Designing a nanobody against a DUF2203 protein from Myxococcia

The target is a DUF2203 domain-containing protein from Myxococcia, possibly one domain of it. The site spans a helical face and neighboring strands and loops. All structures and binding outcomes here come from computation, not experiment.

Target sequence: MTRRQYTVAEVENLIPTLEGIFTQILQLRVGLRGIERKLERAGVTIEVDEESEDEMQVASRSSQGPEAPDVRHARAVFRGFYEALSDGLEQIRTLGGEVKDLDMGLVDFPGRRGADDILLCWRLGEKRIEFWHPVDGGFANRRPLDEGISRTPSQMD

Starting nanobody: EVQLVESGGGLVQPGGSLRLSCAASGRTSNINYMGWFRQAPGQEREFVALIYWDGGSTDYSDSAKGRFTISRDNAKNTVYLQMNSLKPEDTGVYFCAARDIILGDYYYWGQGTQVTVSS

Modelled complex:
């Protein structure tokens, strides 16, 4: 349940903090991808059963038999990167945002357009909040701000 | 790590309605959205609808718009697909899927529930 809604000004005030968090996220993402490649070279694979379409394996799958100590270490490092990325996402949730795409850096904040609930849309690299989209839409449906958008706290309920 | 269990499928006449449920359990904190896919015999699996885990943002395939509604019960970690005005073309196995935002793909899938629309 979303408890709080944001104005354009409130979200814009958060942009420097969002950028700081995403700088850390991007670094951790690089680390995660590096360790994924190490696990792949050691024969640890992620498989999707395309022909049966019934199952998708979890993020990594151990090889048959006892694992070598360096594979166990790599799995522990992978888990560490995953947990650190998870903490970064939680920081954004605490600010009121919802990350919609990690690679594109998409974050939505709940907002108002007149009487309607909407999402204020931010993409990593944008210095202002210039777009919104309907709650039943996404990035592809983002629209420029208009006169109905609550821009300051005095324009909220 | 995440388990998905679908229910609610069945046999229905054209024009009828069904409500599918997908209960998610396990470590769900990093799911960014869940969705429904379907597959008819001899066809490719196709997207039907998705809903973001925390927000309520939704998206639909063209064939689902106006007839199907995806919704979520936050208290039960359950996603629903209300299917109205069903057509024979909607026949297939309906799969629930969940995307982990960190891993970046649909890594978790249910076993599917059969929906059959025939007169």
């Amino acid at each position: 349940m979303t408890r709080r809604q944001y104005t354009v000004a409130e979200v814009e005030n958060l942009i420097p903090t969002l950028e700081g968090i995403f700088t850390q996220i991007l670094q951790l993402r690089v680390g995660l991808r590096g360790i994924e490649r190490k696990l792949e070279r050691a024969g640890v694979t992620i498989e999707v059963d395309e022909e049966s379409e019934d199952e998708m394996q979890v993020a990594s799958r151990s090889s048959q038999g006892p694992e070598a100590p360096d594979v166990r270490h790599a799995r522990a490092v992978f888990r560490g990167f995953y947990e650190a990325l998870s903490d970064g996402l939680e920081q954004i949730r605490t600010l009121g945002g919802e990350v919609k795409d990690l690679d594109m850096g998409l974050v939505d904040f709940p907002g108002r357009r007149g009487a309607d609930d909407i999402l204020l849309c931010w993409r990593l690299g944008e210095k202002r909040i210039e777009f919104w989209h309907p709650v039943d839409g996404g990035f592809a449906n983002r629209r420029p701000l208009d006169e109905g958008i609550s821009r300051t706290p005095s324009q909220m309920d | 790590e995440v388990q998905l269990v679908e229910s609610g499928g069945g046999l229905v006449q054209p024009g009828g309605s069904l409500r599918l449920s997908c209960a998610a359990s396990g470590r769900t904190s990093n799911i960014n959205y869940m969705g429904w896919f379907r597959q008819a015999p001899g066809q490719e699996r196709e997207f039907v609808a998705l809903i973001y885990w925390d927000g309520g943002s939704t998206d639909y395939s063209d064939s689902a718009k106006g007839r199907f509604t995806i919704s979520r019960d936050n208290a039960k970690n359950t996603v629903y697909l209300q299917m109205n005005s069903l057509k024979p073309e909607d026949t297939g196995v309906y799969f629930c899927a969940a995307r982990d935002i960190i891993l970046g793909d649909y890594y978790y899938w249910g076993q599917g529930t059969q929906v059959t629309v025939s007169s």

Numbering runs sequentially along each chain rather than by an antibody scheme. Changes are always in the binder, and target residues are identified as such. Each candidate is compared with the parent sequence, the best design so far.

1. What follows from S57R, I101L and L103G? In CDR2, S57 hydrogen-bonds to target K100; in CDR3, I101 rests on target L89 and V99, and L103 on target Y82. The predicted effect is strongly negative, with no reliable pose. Lost packing at 103 may contribute, but the three changes cannot be separated.

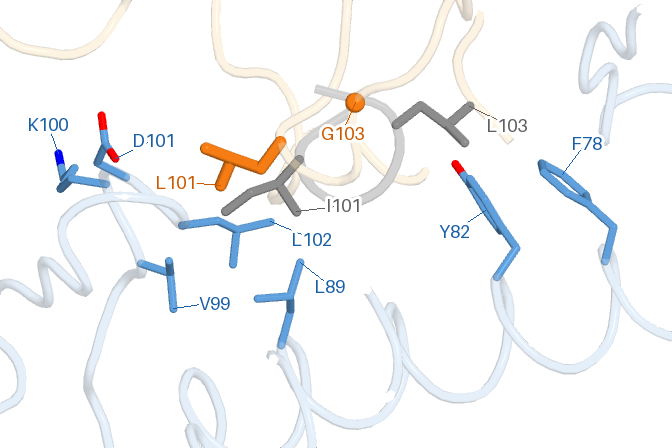
I101L and L103G near target Y82, L89 and V99, with old side chains gray, new ones orange and target residues blue. Throughout, dashed lines are the polar contacts of just the one model drawn; a bond that most other predictions lack is treated as absent in the text.

2. How does L103F fare alone, replacing the leucine against target Y82? It is far inferior by the score. No dependable complex emerges, suggesting that a rigid ring fits poorly where a more flexible chain lay.

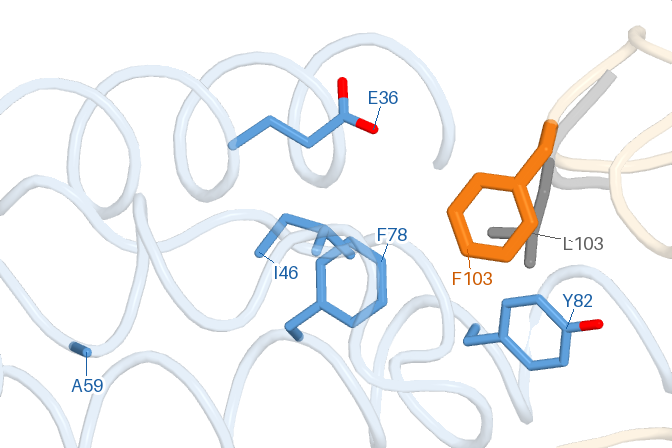
L103F with target E36, F78 and Y82.

3. What about I102T with Y106W, both in CDR3? I102 nestles among target Y82, L85, S86 and L89, its backbone hydrogen-bonding to target R29, while Y106 has no lasting contact. The candidate comes out far behind in the prediction, its placement uncertain. Smaller, polar threonine may cover this largely hydrophobic patch poorly, though Y106W could also matter.

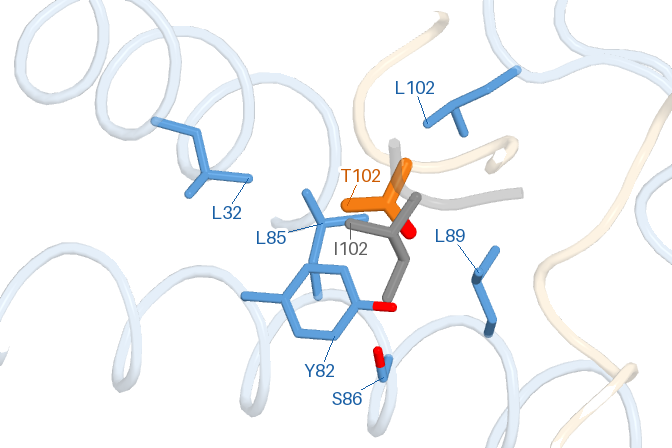
I102T with target Y82, L85, S86 and L89.

4. What happens with D100F and I101L? In CDR3, D100 touches and hydrogen-bonds to target Y82, and I101 meets target L89 and V99. The candidate is expected to be a weaker binder. In a shifted pose, F100 finds no stable partner and L101 contacts target L89 and L102. Binder D105 pairs with target R33 but nears the like-charged target E36, and I102 loses its backbone bond. Phenylalanine's inability to keep the hydrogen bond to target Y82 is one plausible cause.

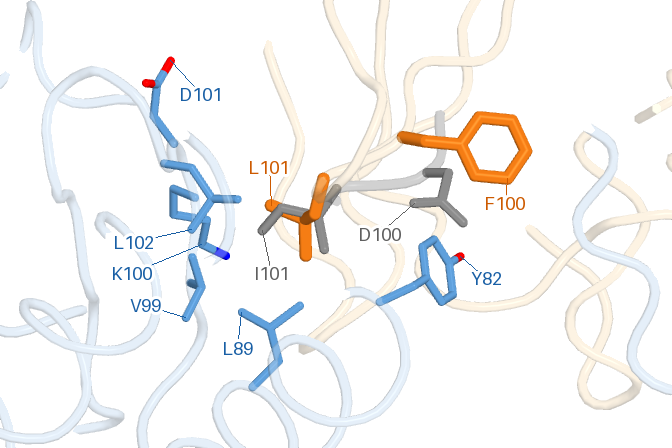
D100F and I101L with target Y82, L89, V99 and L102.

5. What does N30G do in CDR1, where N30 lies against target Y82 and hydrogen-bonds to it and to target S86? The predicted effect is sharply negative, leaving no convincing pose. Glycine removes the amide and loosens the backbone, so N30 probably anchors this loop to the helix.

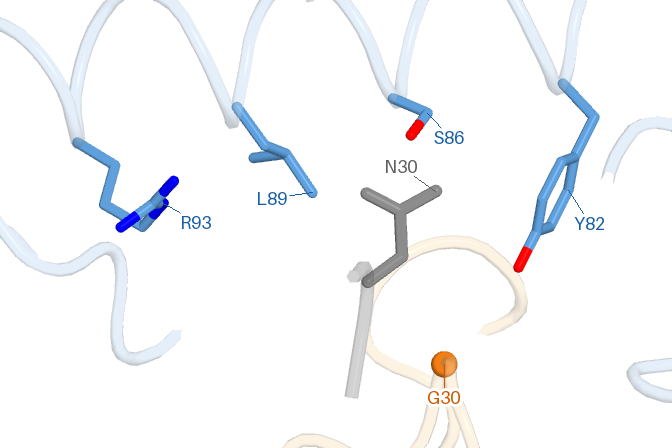
N30G with target Y82, S86 and R93.

6. How does L103W compare, again replacing the leucine on target Y82? It is much inferior by the score and cannot be placed confidently. As with phenylalanine, ring bulk is the likely difficulty.

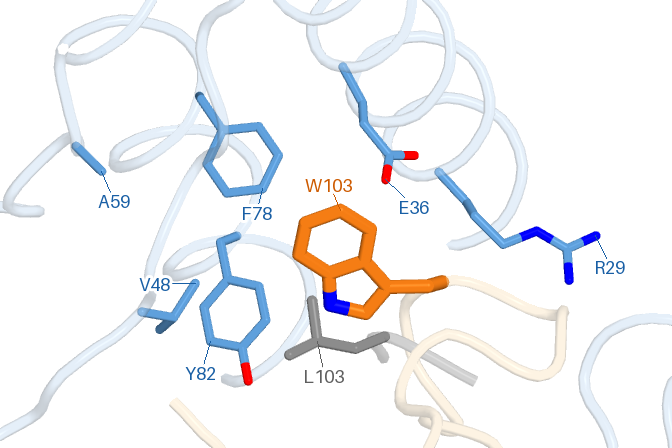
L103W with target E36, F78 and Y82.

7. What comes of I102Y, at the isoleucine lying among target Y82, L85, S86 and L89? A much weaker binder is expected, with no trustworthy pose. This single change suggests that the patch suits a compact hydrophobic side chain better than a long phenol.

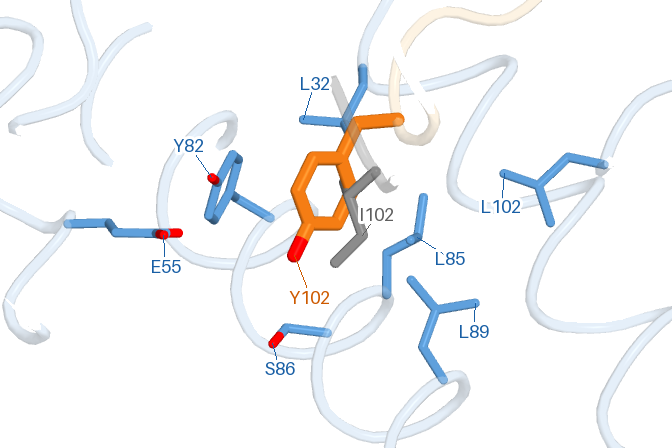
I102Y with target Y82, L85 and L89.

8. What if R99N accompanies L103F? In CDR3, R99 only grazes target K100, while L103 contacts target Y82. The pair comes out well behind in the prediction, without a settled pose. L103F does this alone, so little can be learned about R99N.

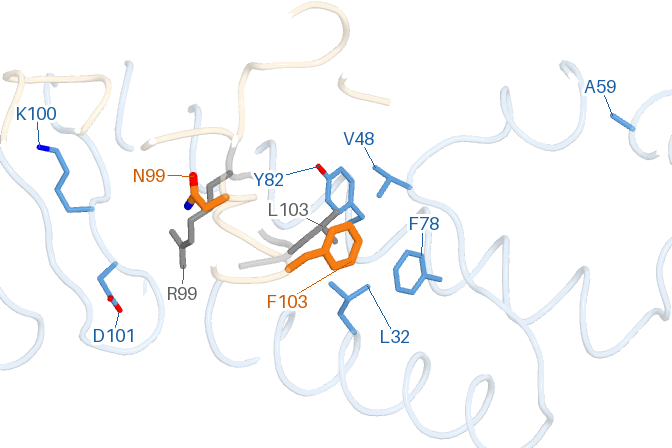
R99N and L103F with target F78, Y82, K100 and D101.

9. How do S29A, I102M and Y106L combine? S29, in CDR1, makes a backbone hydrogen bond with target R93, I102 occupies the patch beside target L85, and Y106 has no regular partner. By the score, the candidate is far inferior, and its pose is unresolved. Methionine may lack the shape needed at 102, but it is not tested alone.

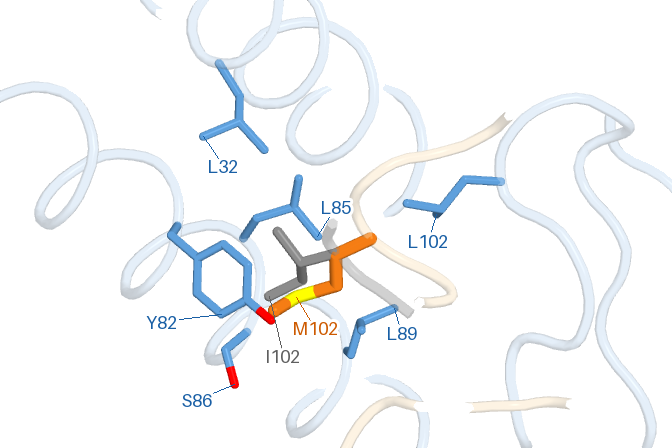
I102M with target Y82, L85 and L89.

10. What results from S29V, T58K and L103W? S29 has its backbone bond to target R93, T58 in CDR2 bonds backbone to backbone with target V135, and L103 touches target Y82. The predicted effect is heavily negative, with no credible complex. L103W alone is enough for that, leaving the other changes unjudged.

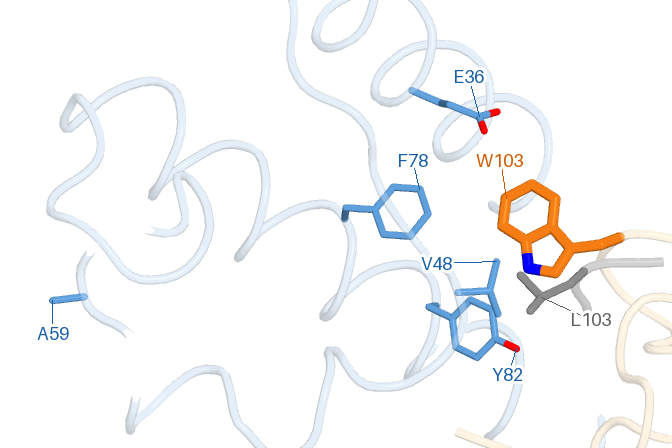
L103W with target V48, F78 and Y82.

11. What is the effect of R27L in CDR1, where R27 forms a salt bridge with target E83? This candidate comes out ahead in the prediction and becomes the parent sequence. L27 has no steady contact, but the pose moves: S29 gains a hydrogen bond to target R93, and Y106 bonds to target E40 and leans on target I46. Giving up the salt bridge may allow better seating overall, since leucine's own contacts explain nothing.

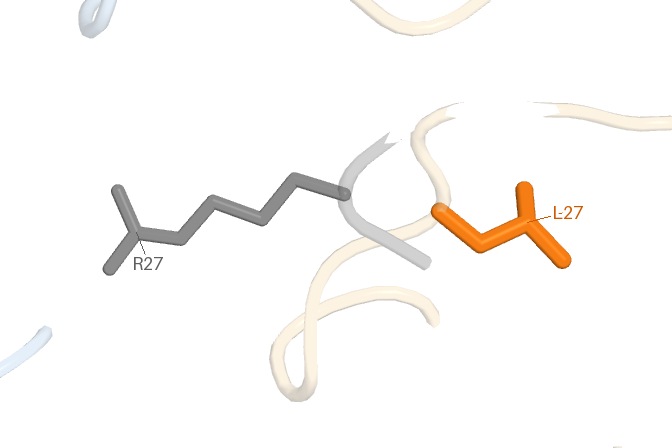
R27L, with the old binder laid onto the new pose and no target residue near enough to draw.

12. What do G55R and S57R do in CDR2? G55 just brushes target V135, and S57 now hydrogen-bonds to the backbone of target D136. The candidate is superior by the score, so both changes carry forward. R55 forms a salt bridge with target E98 and lies against target L119 and R3, despite sharing the latter's charge, while R57 rests on target D136. Filling the space beside the strands probably helps, although neither change is isolated.

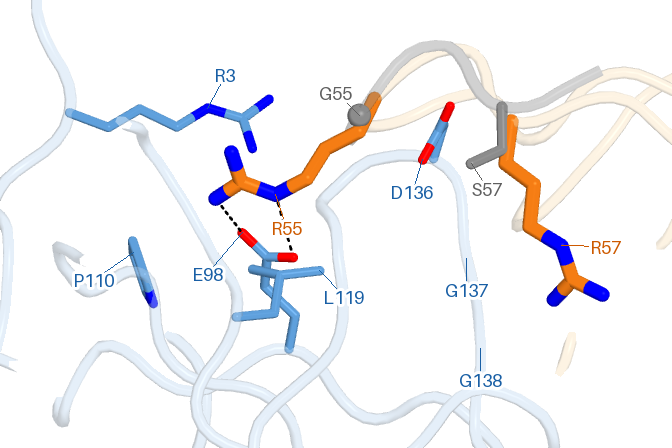
G55R and S57R with target R3, E98, L119 and D136.

13. Where do L103F, Y106N and Y108W lead in CDR3? L103 now contacts target V48, F78 and Y82. Y106 touches target E36, E40 and I46, hydrogen-bonding to that E40, and Y108 skims target V48. The candidate is expected to be a far weaker binder, and no firm pose appears. The ring at 103 is again suspect, and shortening 106 may sacrifice further contact.

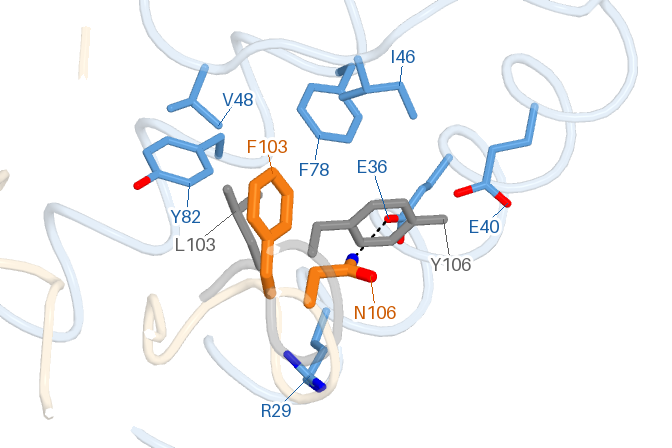
L103F and Y106N with target E40, I46, F78 and Y82.

14. What about R55L, R57S and L103R together? R55 pairs with target E98 and touches target R3 and L119, R57 lies on target D136, and L103 meets target V48, F78 and Y82. The predicted effect is positive, making this the new parent sequence. L55 settles among target R3, E98, D108, F109, P110 and L119, with a backbone bond to that E98, and S57 touches target V135. R103 stays against target Y82 and adds a salt bridge to target E36. Binder D54 switches its salt bridge from target K100 to target R3, and N32 and Y52 engage target K100, while S29 and N30 lose hydrogen bonds to target R93. Relief of repulsion at 55 and a flexible, charged chain at 103 plausibly help, but the credit belongs to the set.

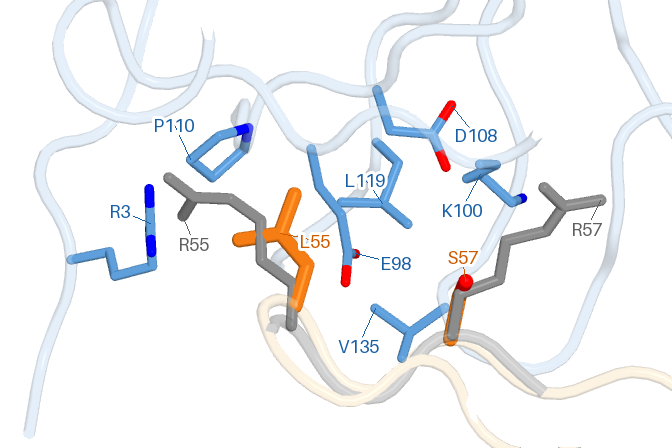
R55L and R57S with target R3, E98, P110, L119 and V135, the old binder laid onto the new pose.

15. How do D54M and R103N fare? D54, in CDR2, pairs with target R3 and makes a backbone bond to the like-charged target E98; R103 pairs with target E36 and touches target Y82. The candidate falls far behind in the prediction, with no reliable placement. Removing two salt bridges probably outweighs any relief of repulsion.

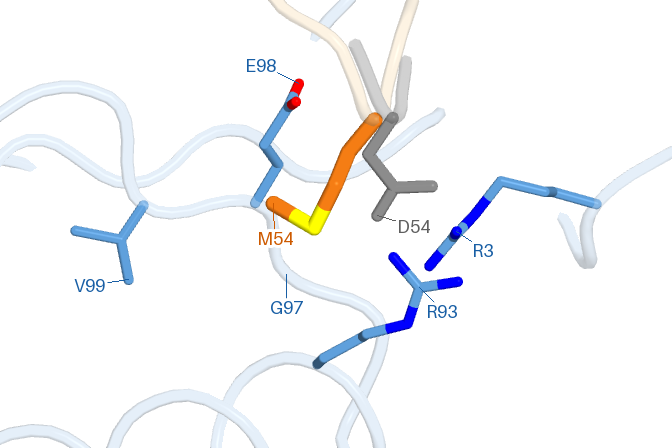
D54M with target R3 and E98, the variant laid onto the earlier design's pose.

16. What follows from Y52F, G56M and I102S? In CDR2, Y52 lies on target K100 and G56 lightly touches target E98 and V135; I102 covers target Y82, L85, S86 and L89. The result is greatly inferior by the score, its pose undetermined. Serine probably leaves the hydrophobic patch underfilled, though the CDR2 changes may contribute.

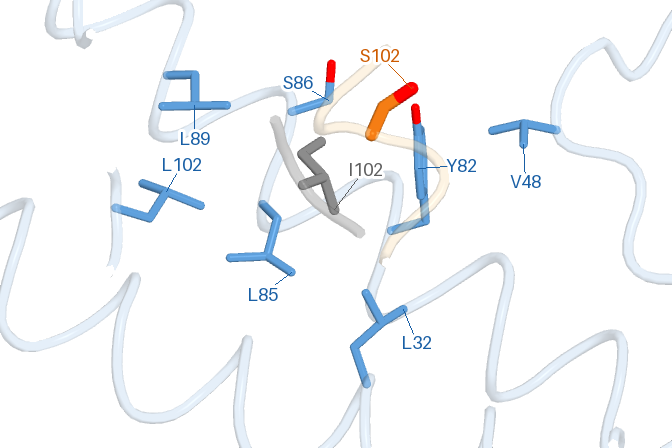
I102S with target Y82, L85 and L89, the variant laid onto the earlier design's pose.

Candidate 14 is the best overall, differing from the start by R27L, G55L and L103R. It has a confidently modelled interface and is far superior to the start by the score.

Final nanobody: EVQLVESGGGLVQPGGSLRLSCAASGLTSNINYMGWFRQAPGQEREFVALIYWDLGSTDYSDSAKGRFTISRDNAKNTVYLQMNSLKPEDTGVYFCAARDIIRGDYYYWGQGTQVTVSS

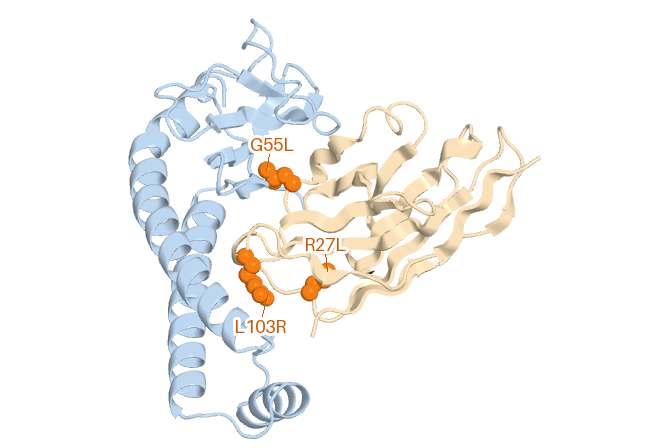
The final complex, with the target pale blue, the binder pale orange and side chains that differ from the start as orange spheres.

On the helical face, the predictions favor surrounding target Y82 with hydrogen-bonding side chains at binder positions 30 and 100, compact hydrophobic isoleucine at 102, and a flexible chain at 103, where arginine also reaches target E36. Along the strands, they favor aliphatic I101 against target V99 and L102, leucine at 55 near target P110 and L119, and acidic D54 facing target R3. Binder N32, Y52 and R99 hold target K100, R99 also pairs with target D101, and T58's backbone meets target V135, although none of these strand-side choices is tested alone. Leucine is preferred to arginine at 27 despite the lost salt bridge. The predictions most clearly disfavor aromatic rings at 102 or 103 and glycine at 30; combined changes also caution against small polar residues at 102, replacing D100, and removing the charges at 54 and 103 together.